Designing a minibinder for a DUF559 domain-containing protein

A valine projects from a helix in the middle of the binding site, where side chains from the binder's first and third helices meet it. The target is a DUF559 domain-containing protein from an unclassified Frigoribacterium, and the binder is a 74-residue minibinder. All structures and binding effects here are computed predictions, with nothing measured by experiment.

Target sequence: MLRDRSRLGGCDRVMVTPSTAAAQSLLHPPGDLALSIAVVDSALRLRPEDRPRLTDVARLLRPGRARELLRLVDARAESGTESVVRVRLREAGVRADVQVWVSGRYRVDLLVDGWLVIECTSWEFHASPQQYADDRRRTVALTTAGYVVLEVTYRQVFEEWETVLAAVRHLLATARPRRMPR

Starting binder and initial running best: MTLLDGFIRLLETFRRARRRGMSLEDARRAFADALDEIDRAAGVDIPPDGMPLLRETARSMIRTYAAFLRRARR

The two are predicted to dock like this:
């Protein structure tokens, strides 16, 4: 999350006065920003003609910062999970592209730094042995092409985010290939 | 009812809870009612991951509201 300036003069250490608490509450958006952007991404994917309504939505979400919030929107994401990962990574200083075609054959959910693939799998879509085998063949193909593949589940993203972020940071620090994959 | 309409309803629910000083239990009920209304009105305008995403978003807004209430009590 982008740091919010919730200070009102020297009041960042004074959390107990009613007017200070109220002012600080007005400066914080309701809920998780990544989830809010995920809803907007999904809404625009379904109805691109709703883009003009986003100015009003952004103002409801965080008055005074609407333009900044709109820049976080990316309607190319094909699931709310992809949007959450992208935004939370961006909040941690990691830029990811969504729905990237690699090797002319595979469309990956997220790509970081041109070589780290992040695949967002839902447990609901791993119901059959065929789907499991297809996913494994895909991972082998991406690995053979020189990508590093991190597979994350819906539950990991929503319930274990710090574990996912730690894995991403570790891979970025230690696993960059000598030759960029194609 | 579109997905964006549903999101706006959740934002308005949060603001109303704040403005009216609802207890956490009353705020939880208000979000549950909003989600039920959105679900009933959704039709084909909400994509397959839309209602689960709105439910996660509401849960996150409830957590924000609970934190606000804890600070206001201190």
């Amino acid at each position: 999350m982008l740091r919010d300036r919730s200070r009102l003069g020297g009041c960042d250490r004074v959390m107990v006065t009613p007017s200070t608490a109220a002012a600080q509450s007005l400066l914080h958006p309701p809920g998780d920003l990544a989830l809010s952007i995920a809803v907007v991404d999904s809404a625009l994917r379904l109805r691109p003609e709703d883009r003009p309504r986003l100015t009003d939505v952004a103002r409801l979400l965080r008055p005074g910062r609407a333009r900044e919030l709109l820049r976080l929107v990316d309607a190319r994401a094909e699931s709310g999970t992809e949007s959450v990962v992208r935004v939370r990574l961006r909040e941690a200083g990691v830029r990811a592209d969504v729905q990237v075609w690699v090797s002319g054959r595979y469309r990956v959910d997220l790509l970081v730094d041109g070589w780290l693939v992040i695949e967002c799998t839902s447990w609901e879509f791993h119901a059959s042995p065929q789907q499991y085998a297809d996913d494994r063949r895909r991972t082998v193909a991406l690995t053979t092409a020189g990508y590093v593949v991190l597979e994350v589940t819906y539950r990991q993203v929503f319930e274990e985010w710090e574990t996912v972020l730690a894995a991403v940071r570790h891979l970025l620090a230690t696993a960059r290939p000598r030759r960029m994959p194609r | 009812m579109t997905l964006l309409d549903g999101f706006i309803r959740l934002l308005e629910t949060f603001r109303r809870a704040r403005r009216r000083g609802m207890s956490l239990e009353d705020a939880r009920r208000a979000f549950a009612d909003a989600l039920d209304e959105i679900d009933r009105a959704a039709g084909v305008d909400i994509p397959p991951d839309g209602m689960p995403l709105l439910r996660e978003t509401a849960r996150s807004m409830i957590r924000t509201y609970a934190a606000f209430l804890r600070r206001a009590r201190r």

1. Problem: How does the binder fare with threonine 57 to phenylalanine and methionine 61 to phenylalanine? Solution: It greatly underperforms the start in silico. Thr57 grazed target Leu35 and Val39, and Met61 rested on target Pro30. Now no reliable pose emerges, and neither substitution can be blamed alone.

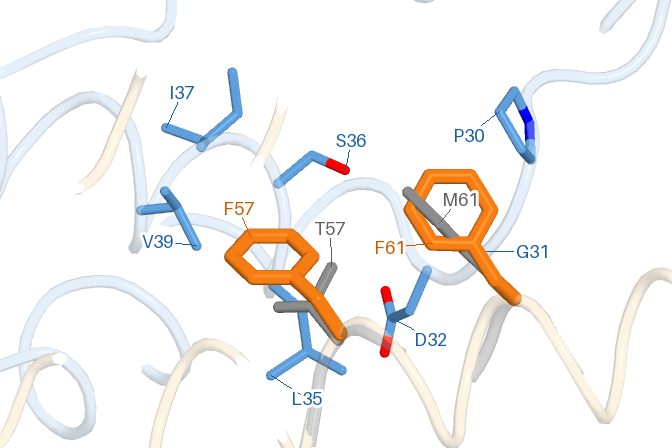
Threonine 57 and methionine 61 to phenylalanine, overlaid on the earlier pose, with old side chains gray, new ones orange, and target residues including Pro30, Leu35 and Val39 blue. These views use one predicted model apiece and draw its polar contacts as dashes; the description keeps to bonds found in a majority of the models.

2. Problem: What does leucine 4 to valine do? Solution: Predicted binding is much weaker. From the first helix, Leu4 reached target Ala43, Arg53, Leu54 and Val57, whereas valine meets target Pro18 and Ala43 in a shifted pose. The shorter side chain probably cannot span the original patch.

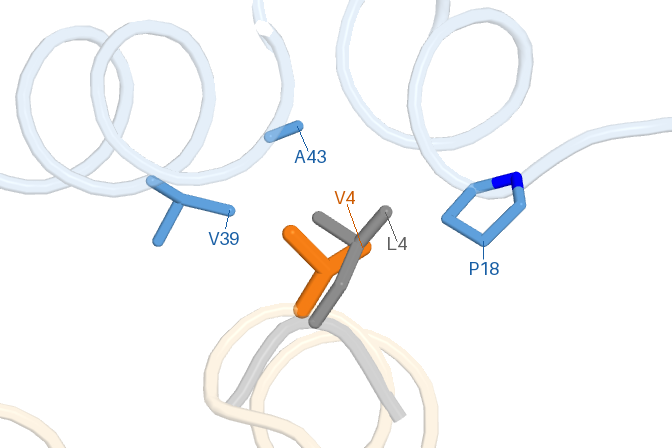
Leucine 4 to valine near target Pro18, Val39 and Ala43, with the old binder overlaid on the new pose.

3. Problem: What about threonine 57 to valine? Solution: The design underperforms the start by a wide margin in silico. Valine grazes target Leu35 and Val39 just as threonine did. Binder Pro52 gains target Tyr154 and binder Phe7 loses target Val40, but these small changes do not explain the drop.

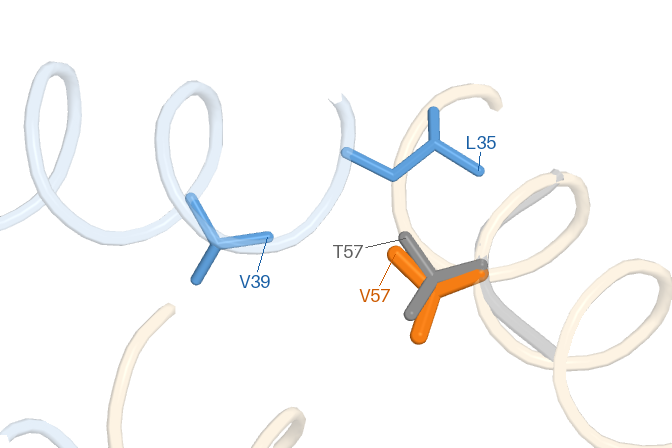
Threonine 57 to valine beside target Leu35 and Val39, in the new pose.

4. Problem: How does arginine 18 to glutamate fare? Solution: Predicted binding is stronger, and this design becomes the running best. Arg18, in the first helix, had no steady partner, while glutamate lies against target Ser25. Binder Pro52 also gains target Trp123, and binder Phe68 gains target His28. A shorter, oppositely charged side chain may let this edge settle closer.

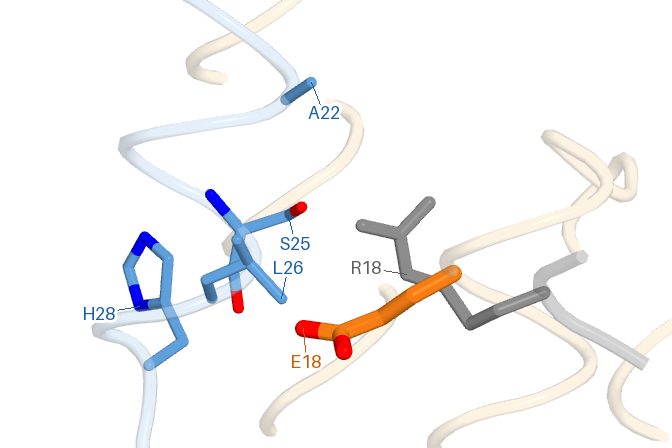
Arginine 18 to glutamate near target Ala22, Ser25, Leu26 and His28.

5. Problem: With Glu18 carried forward, what follows from aspartate 49 to glutamate and glutamate 56 to serine? Solution: Predicted binding is far weaker than for the running best. Asp49 hydrogen-bonded to the backbone of target Gly80 and touched target Trp123, while Glu56 lay against target Leu35 and Phe158. The variant cannot be placed reliably, leaving the cause unresolved.

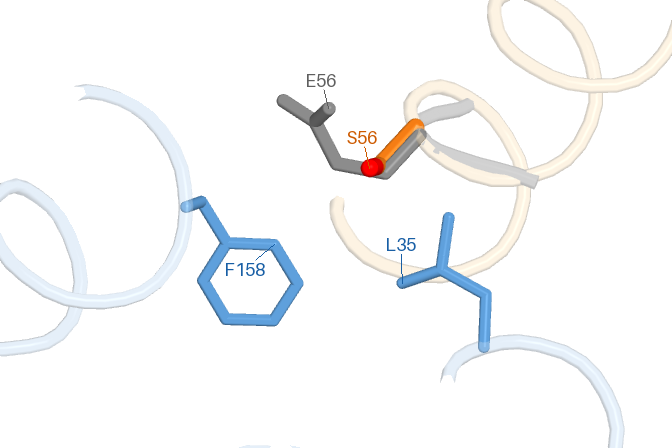
Glutamate 56 to serine beside target Leu35 and Phe158, overlaid on the earlier pose.

6. Problem: What is the effect of leucine 11 to alanine? Solution: In silico, it badly underperforms the running best. Leu11 covered target Pro30, Val57 and Leu60, but alanine only brushes target Ser25. The pose moves and binder Asp5 loses its salt bridge to target Arg53, suggesting that leucine's nonpolar bulk positions the helix.

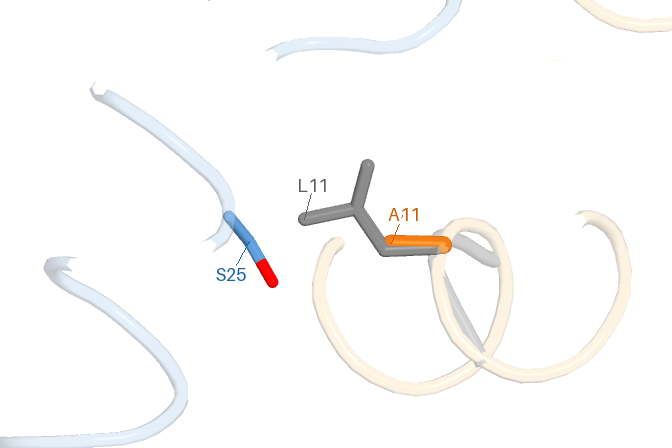
Leucine 11 to alanine near target Ser25, in the new pose.

7. Problem: How do aspartate 5 to proline and glutamate 56 to glutamine fare together? Solution: Predicted binding is much weaker. No dependable pose remains. Proline cannot form the salt bridge to target Arg53 and may distort the first helix, though the change beside target Leu35 and Phe158 could also contribute.

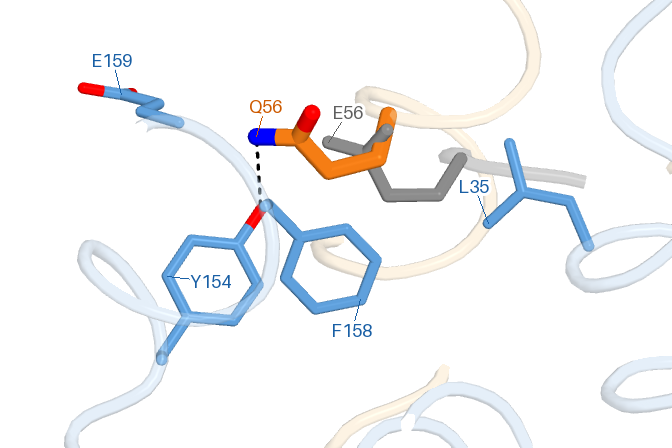
Glutamate 56 to glutamine among target Leu35, Tyr154, Phe158 and Glu159.

8. Problem: What happens with leucine 3 to isoleucine? Solution: The design greatly underperforms in silico. Leu3 fitted against target Val39, Ser42 and Ala43, and isoleucine keeps only the serine as the binder shifts. Both side chains are nonpolar and equal in size, so shape seems to matter.

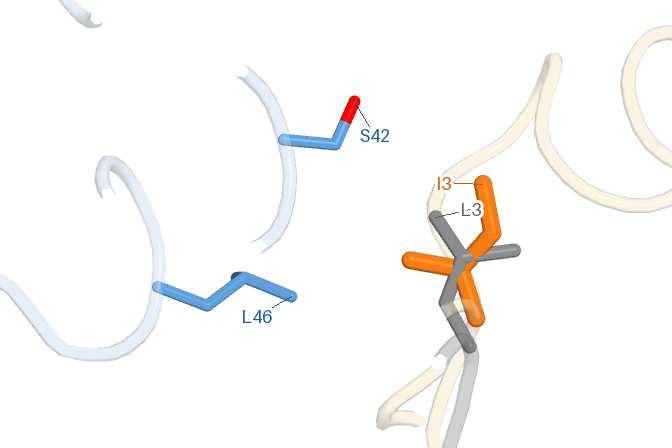
Leucine 3 to isoleucine beside target Ser42 and Leu46, in the new pose.

9. Problem: And leucine 54 to tyrosine? Solution: Predicted binding is far weaker. Leu54, in the third helix, touched target Val39, and the variant finds no convincing pose. A large ring with a polar tip may fit poorly against that valine.

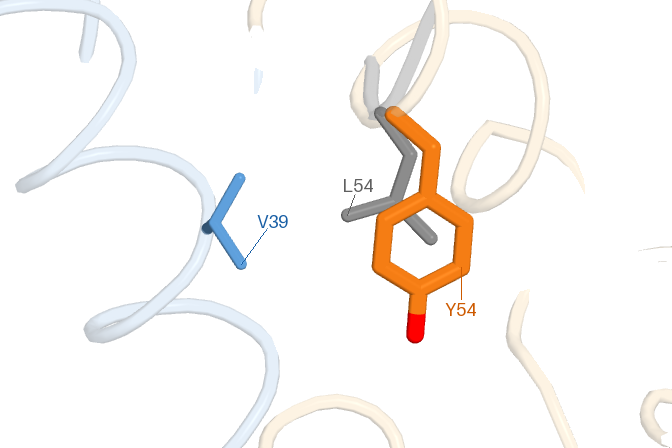
Leucine 54 to tyrosine beside target Val39, overlaid on the earlier pose.

10. Problem: What comes of leucine 53 to glutamine? Solution: It underperforms heavily in silico. Leu53 nestled among target Ala38, Val39 and Phe158, whereas the variant's placement is uncertain. These nonpolar side chains probably leave an amide without hydrogen-bond partners.

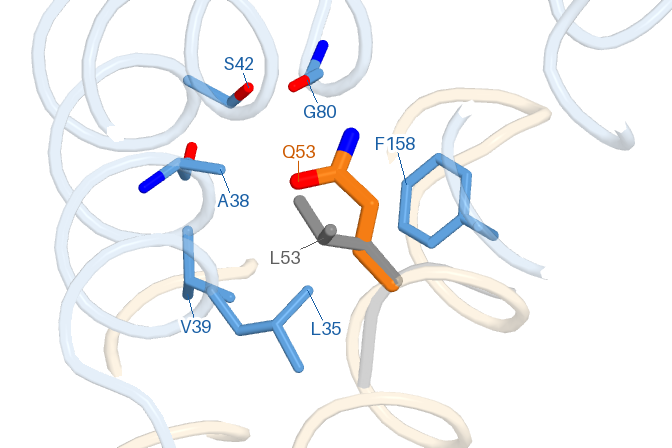
Leucine 53 to glutamine near target Ala38, Val39 and Phe158, overlaid on the earlier pose.

11. Problem: How about leucine 53 to threonine with serine 60 to arginine? Solution: Predicted binding is much weaker. The design gives up that same leucine and the serine that hydrogen-bonded to the backbone of target Asp32, and it has no trustworthy pose. Polarity at position 53 may again hurt, but the effects are not separated.

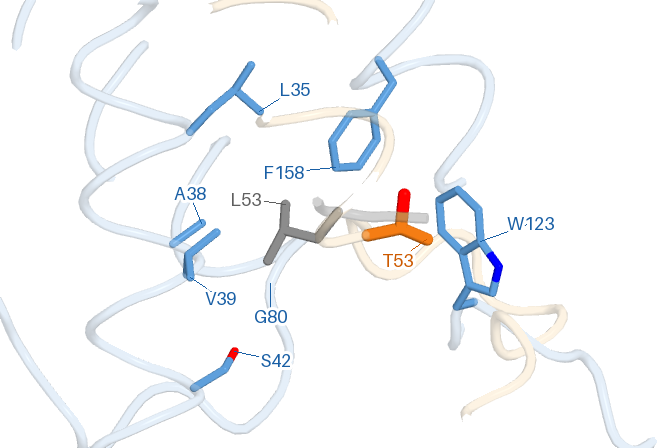
Leucine 53 to threonine near target Ala38, Val39 and Phe158, overlaid on the earlier pose.

12. Problem: What do leucine 3 to lysine and glutamate 56 to aspartate do? Solution: Together they greatly underperform in silico. Lysine brings charge to the patch around target Val39 and Ala43, and aspartate has less reach toward target Leu35 and Phe158. Either might explain why no reliable pose appears.

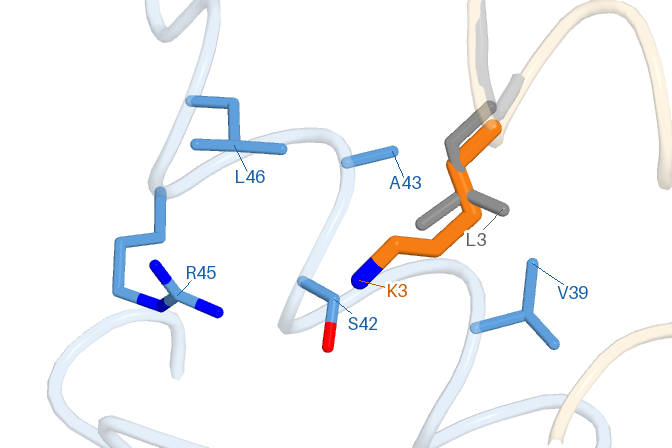
Leucine 3 to lysine near target Val39, Ser42 and Ala43, overlaid on the earlier pose.

13. Problem: What of phenylalanine 7 to glycine with glutamate 56 to tyrosine? Solution: Predicted binding is far weaker. Phe7 covered target Ser36, Val39, Val40 and Val57, while glycine holds nothing steadily and the pose shifts. Tyrosine keeps target Leu35 and Phe158, adding target Trp123 and a hydrogen bond to target Glu159. Losing the ring at position 7 plausibly outweighs those gains.

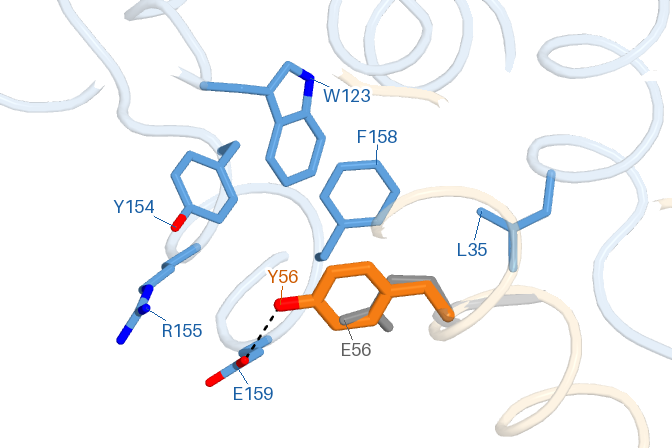
Glutamate 56 to tyrosine among target Leu35, Trp123, Phe158 and Glu159, in the new pose.

14. Problem: How do proline 52 to methionine and glutamate 56 to histidine fare? Solution: The design outperforms the running best in silico and replaces it. Binder position 52 trades target Trp123 for Tyr154. Histidine keeps target Leu35 and Phe158 and hydrogen-bonds to that same tyrosine. Elsewhere, binder Leu3 gains target Leu46, binder Leu4 gains target Asp50, and binder Asp49 loses its bond to target Gly80. Engaging the tyrosine may help, but the credit belongs to the pair.

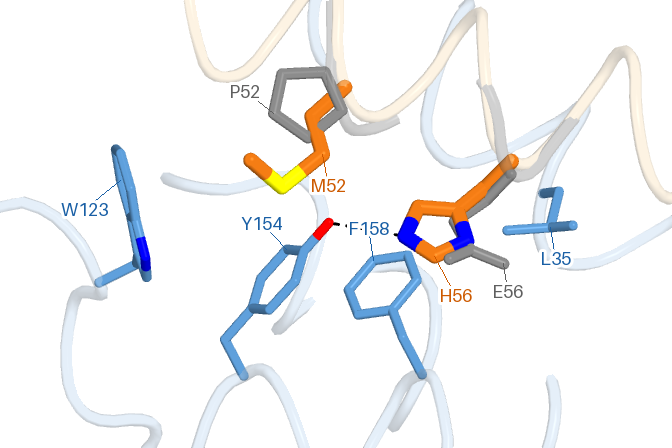
Proline 52 to methionine and glutamate 56 to histidine among target Leu35, Trp123, Tyr154 and Phe158.

15. Problem: With Met52 and His56 also carried forward, what do phenylalanine 14 to serine and methionine 61 to valine do? Solution: Predicted binding is weaker. Phe14 lay against target His28 and Pro30, and serine has no lasting contact. Valine still touches target Pro30 as methionine did, so the missing ring is the likelier cause, though it is not tested alone.

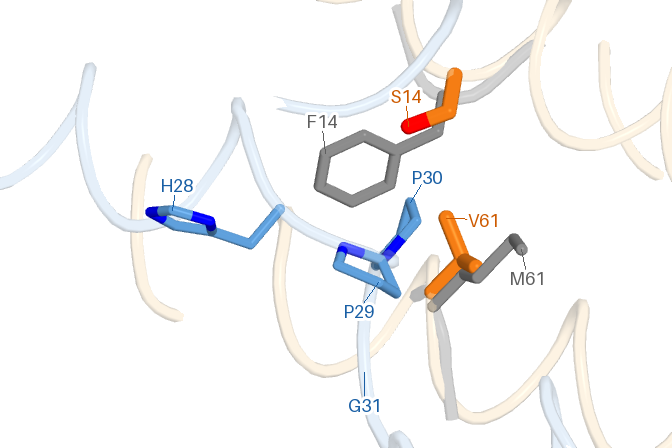
Phenylalanine 14 to serine and methionine 61 to valine along target His28 through Gly31.

16. Problem: What results from leucine 4 to asparagine? Solution: The design underperforms sharply in silico. Leu4 rested against target Ala43, Asp50 and Arg53, and the variant cannot be placed with confidence. As with valine, leucine's nonpolar reach appears to be missed.

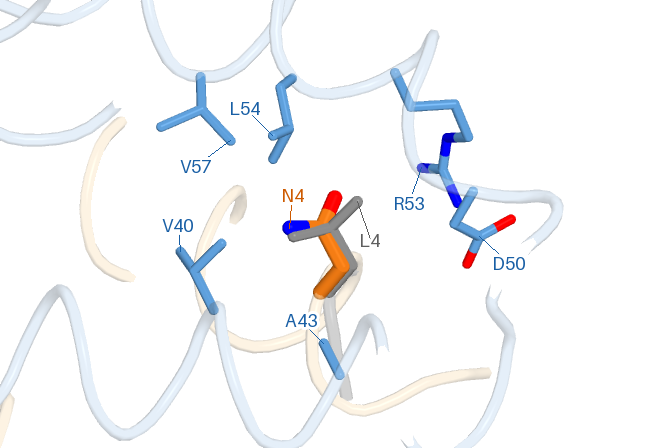
Leucine 4 to asparagine near target Ala43, Asp50 and Arg53, overlaid on the earlier pose.

17. Problem: What does phenylalanine 68 to serine do? Solution: Predicted binding is about unchanged, and the running best keeps Phe68. Both side chains touch target His28, suggesting that this contact does not need a ring.

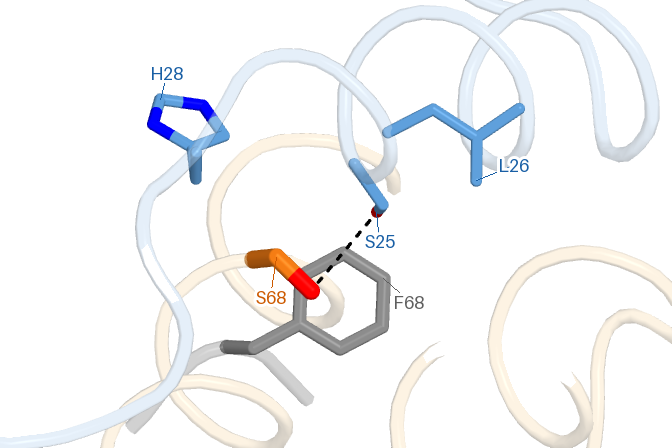
Phenylalanine 68 to serine near target Ser25, Leu26 and His28.

The overall best is design 14, which combines arginine 18 to glutamate, proline 52 to methionine and glutamate 56 to histidine. It far outperforms the start in silico and has a confidently predicted interface.

Final sequence: MTLLDGFIRLLETFRRAERRGMSLEDARRAFADALDEIDRAAGVDIPPDGMMLLRHTARSMIRTYAAFLRRARR

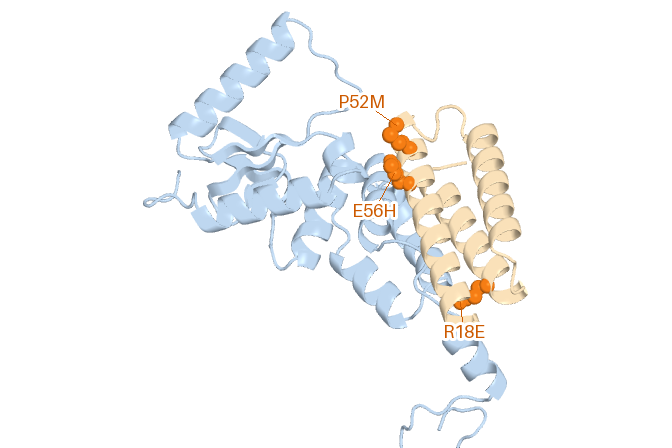
The final complex, with the target pale blue, the binder pale orange and side chains that differ from the start as orange spheres.

The predictions favor a nonpolar binder face over target Val39, Ala43 and Val57, with leucines at binder positions 3, 4, 11, 53 and 54. Phenylalanines at 7 and 14 also look useful, though that evidence comes from paired substitutions. Around this core, they favor binder Glu18 near the target's His28 loop, and binder Met52 with His56 against target Tyr154. The best design also retains binder Asp5 for its salt bridge, and binder Ser60 and Thr64 for hydrogen bonds to the target backbone. Binder position 68 tolerates serine. The predictions argue against shrinking the core leucines or making them polar, and even against close matches such as isoleucine for binder Leu3 or valine for binder Thr57.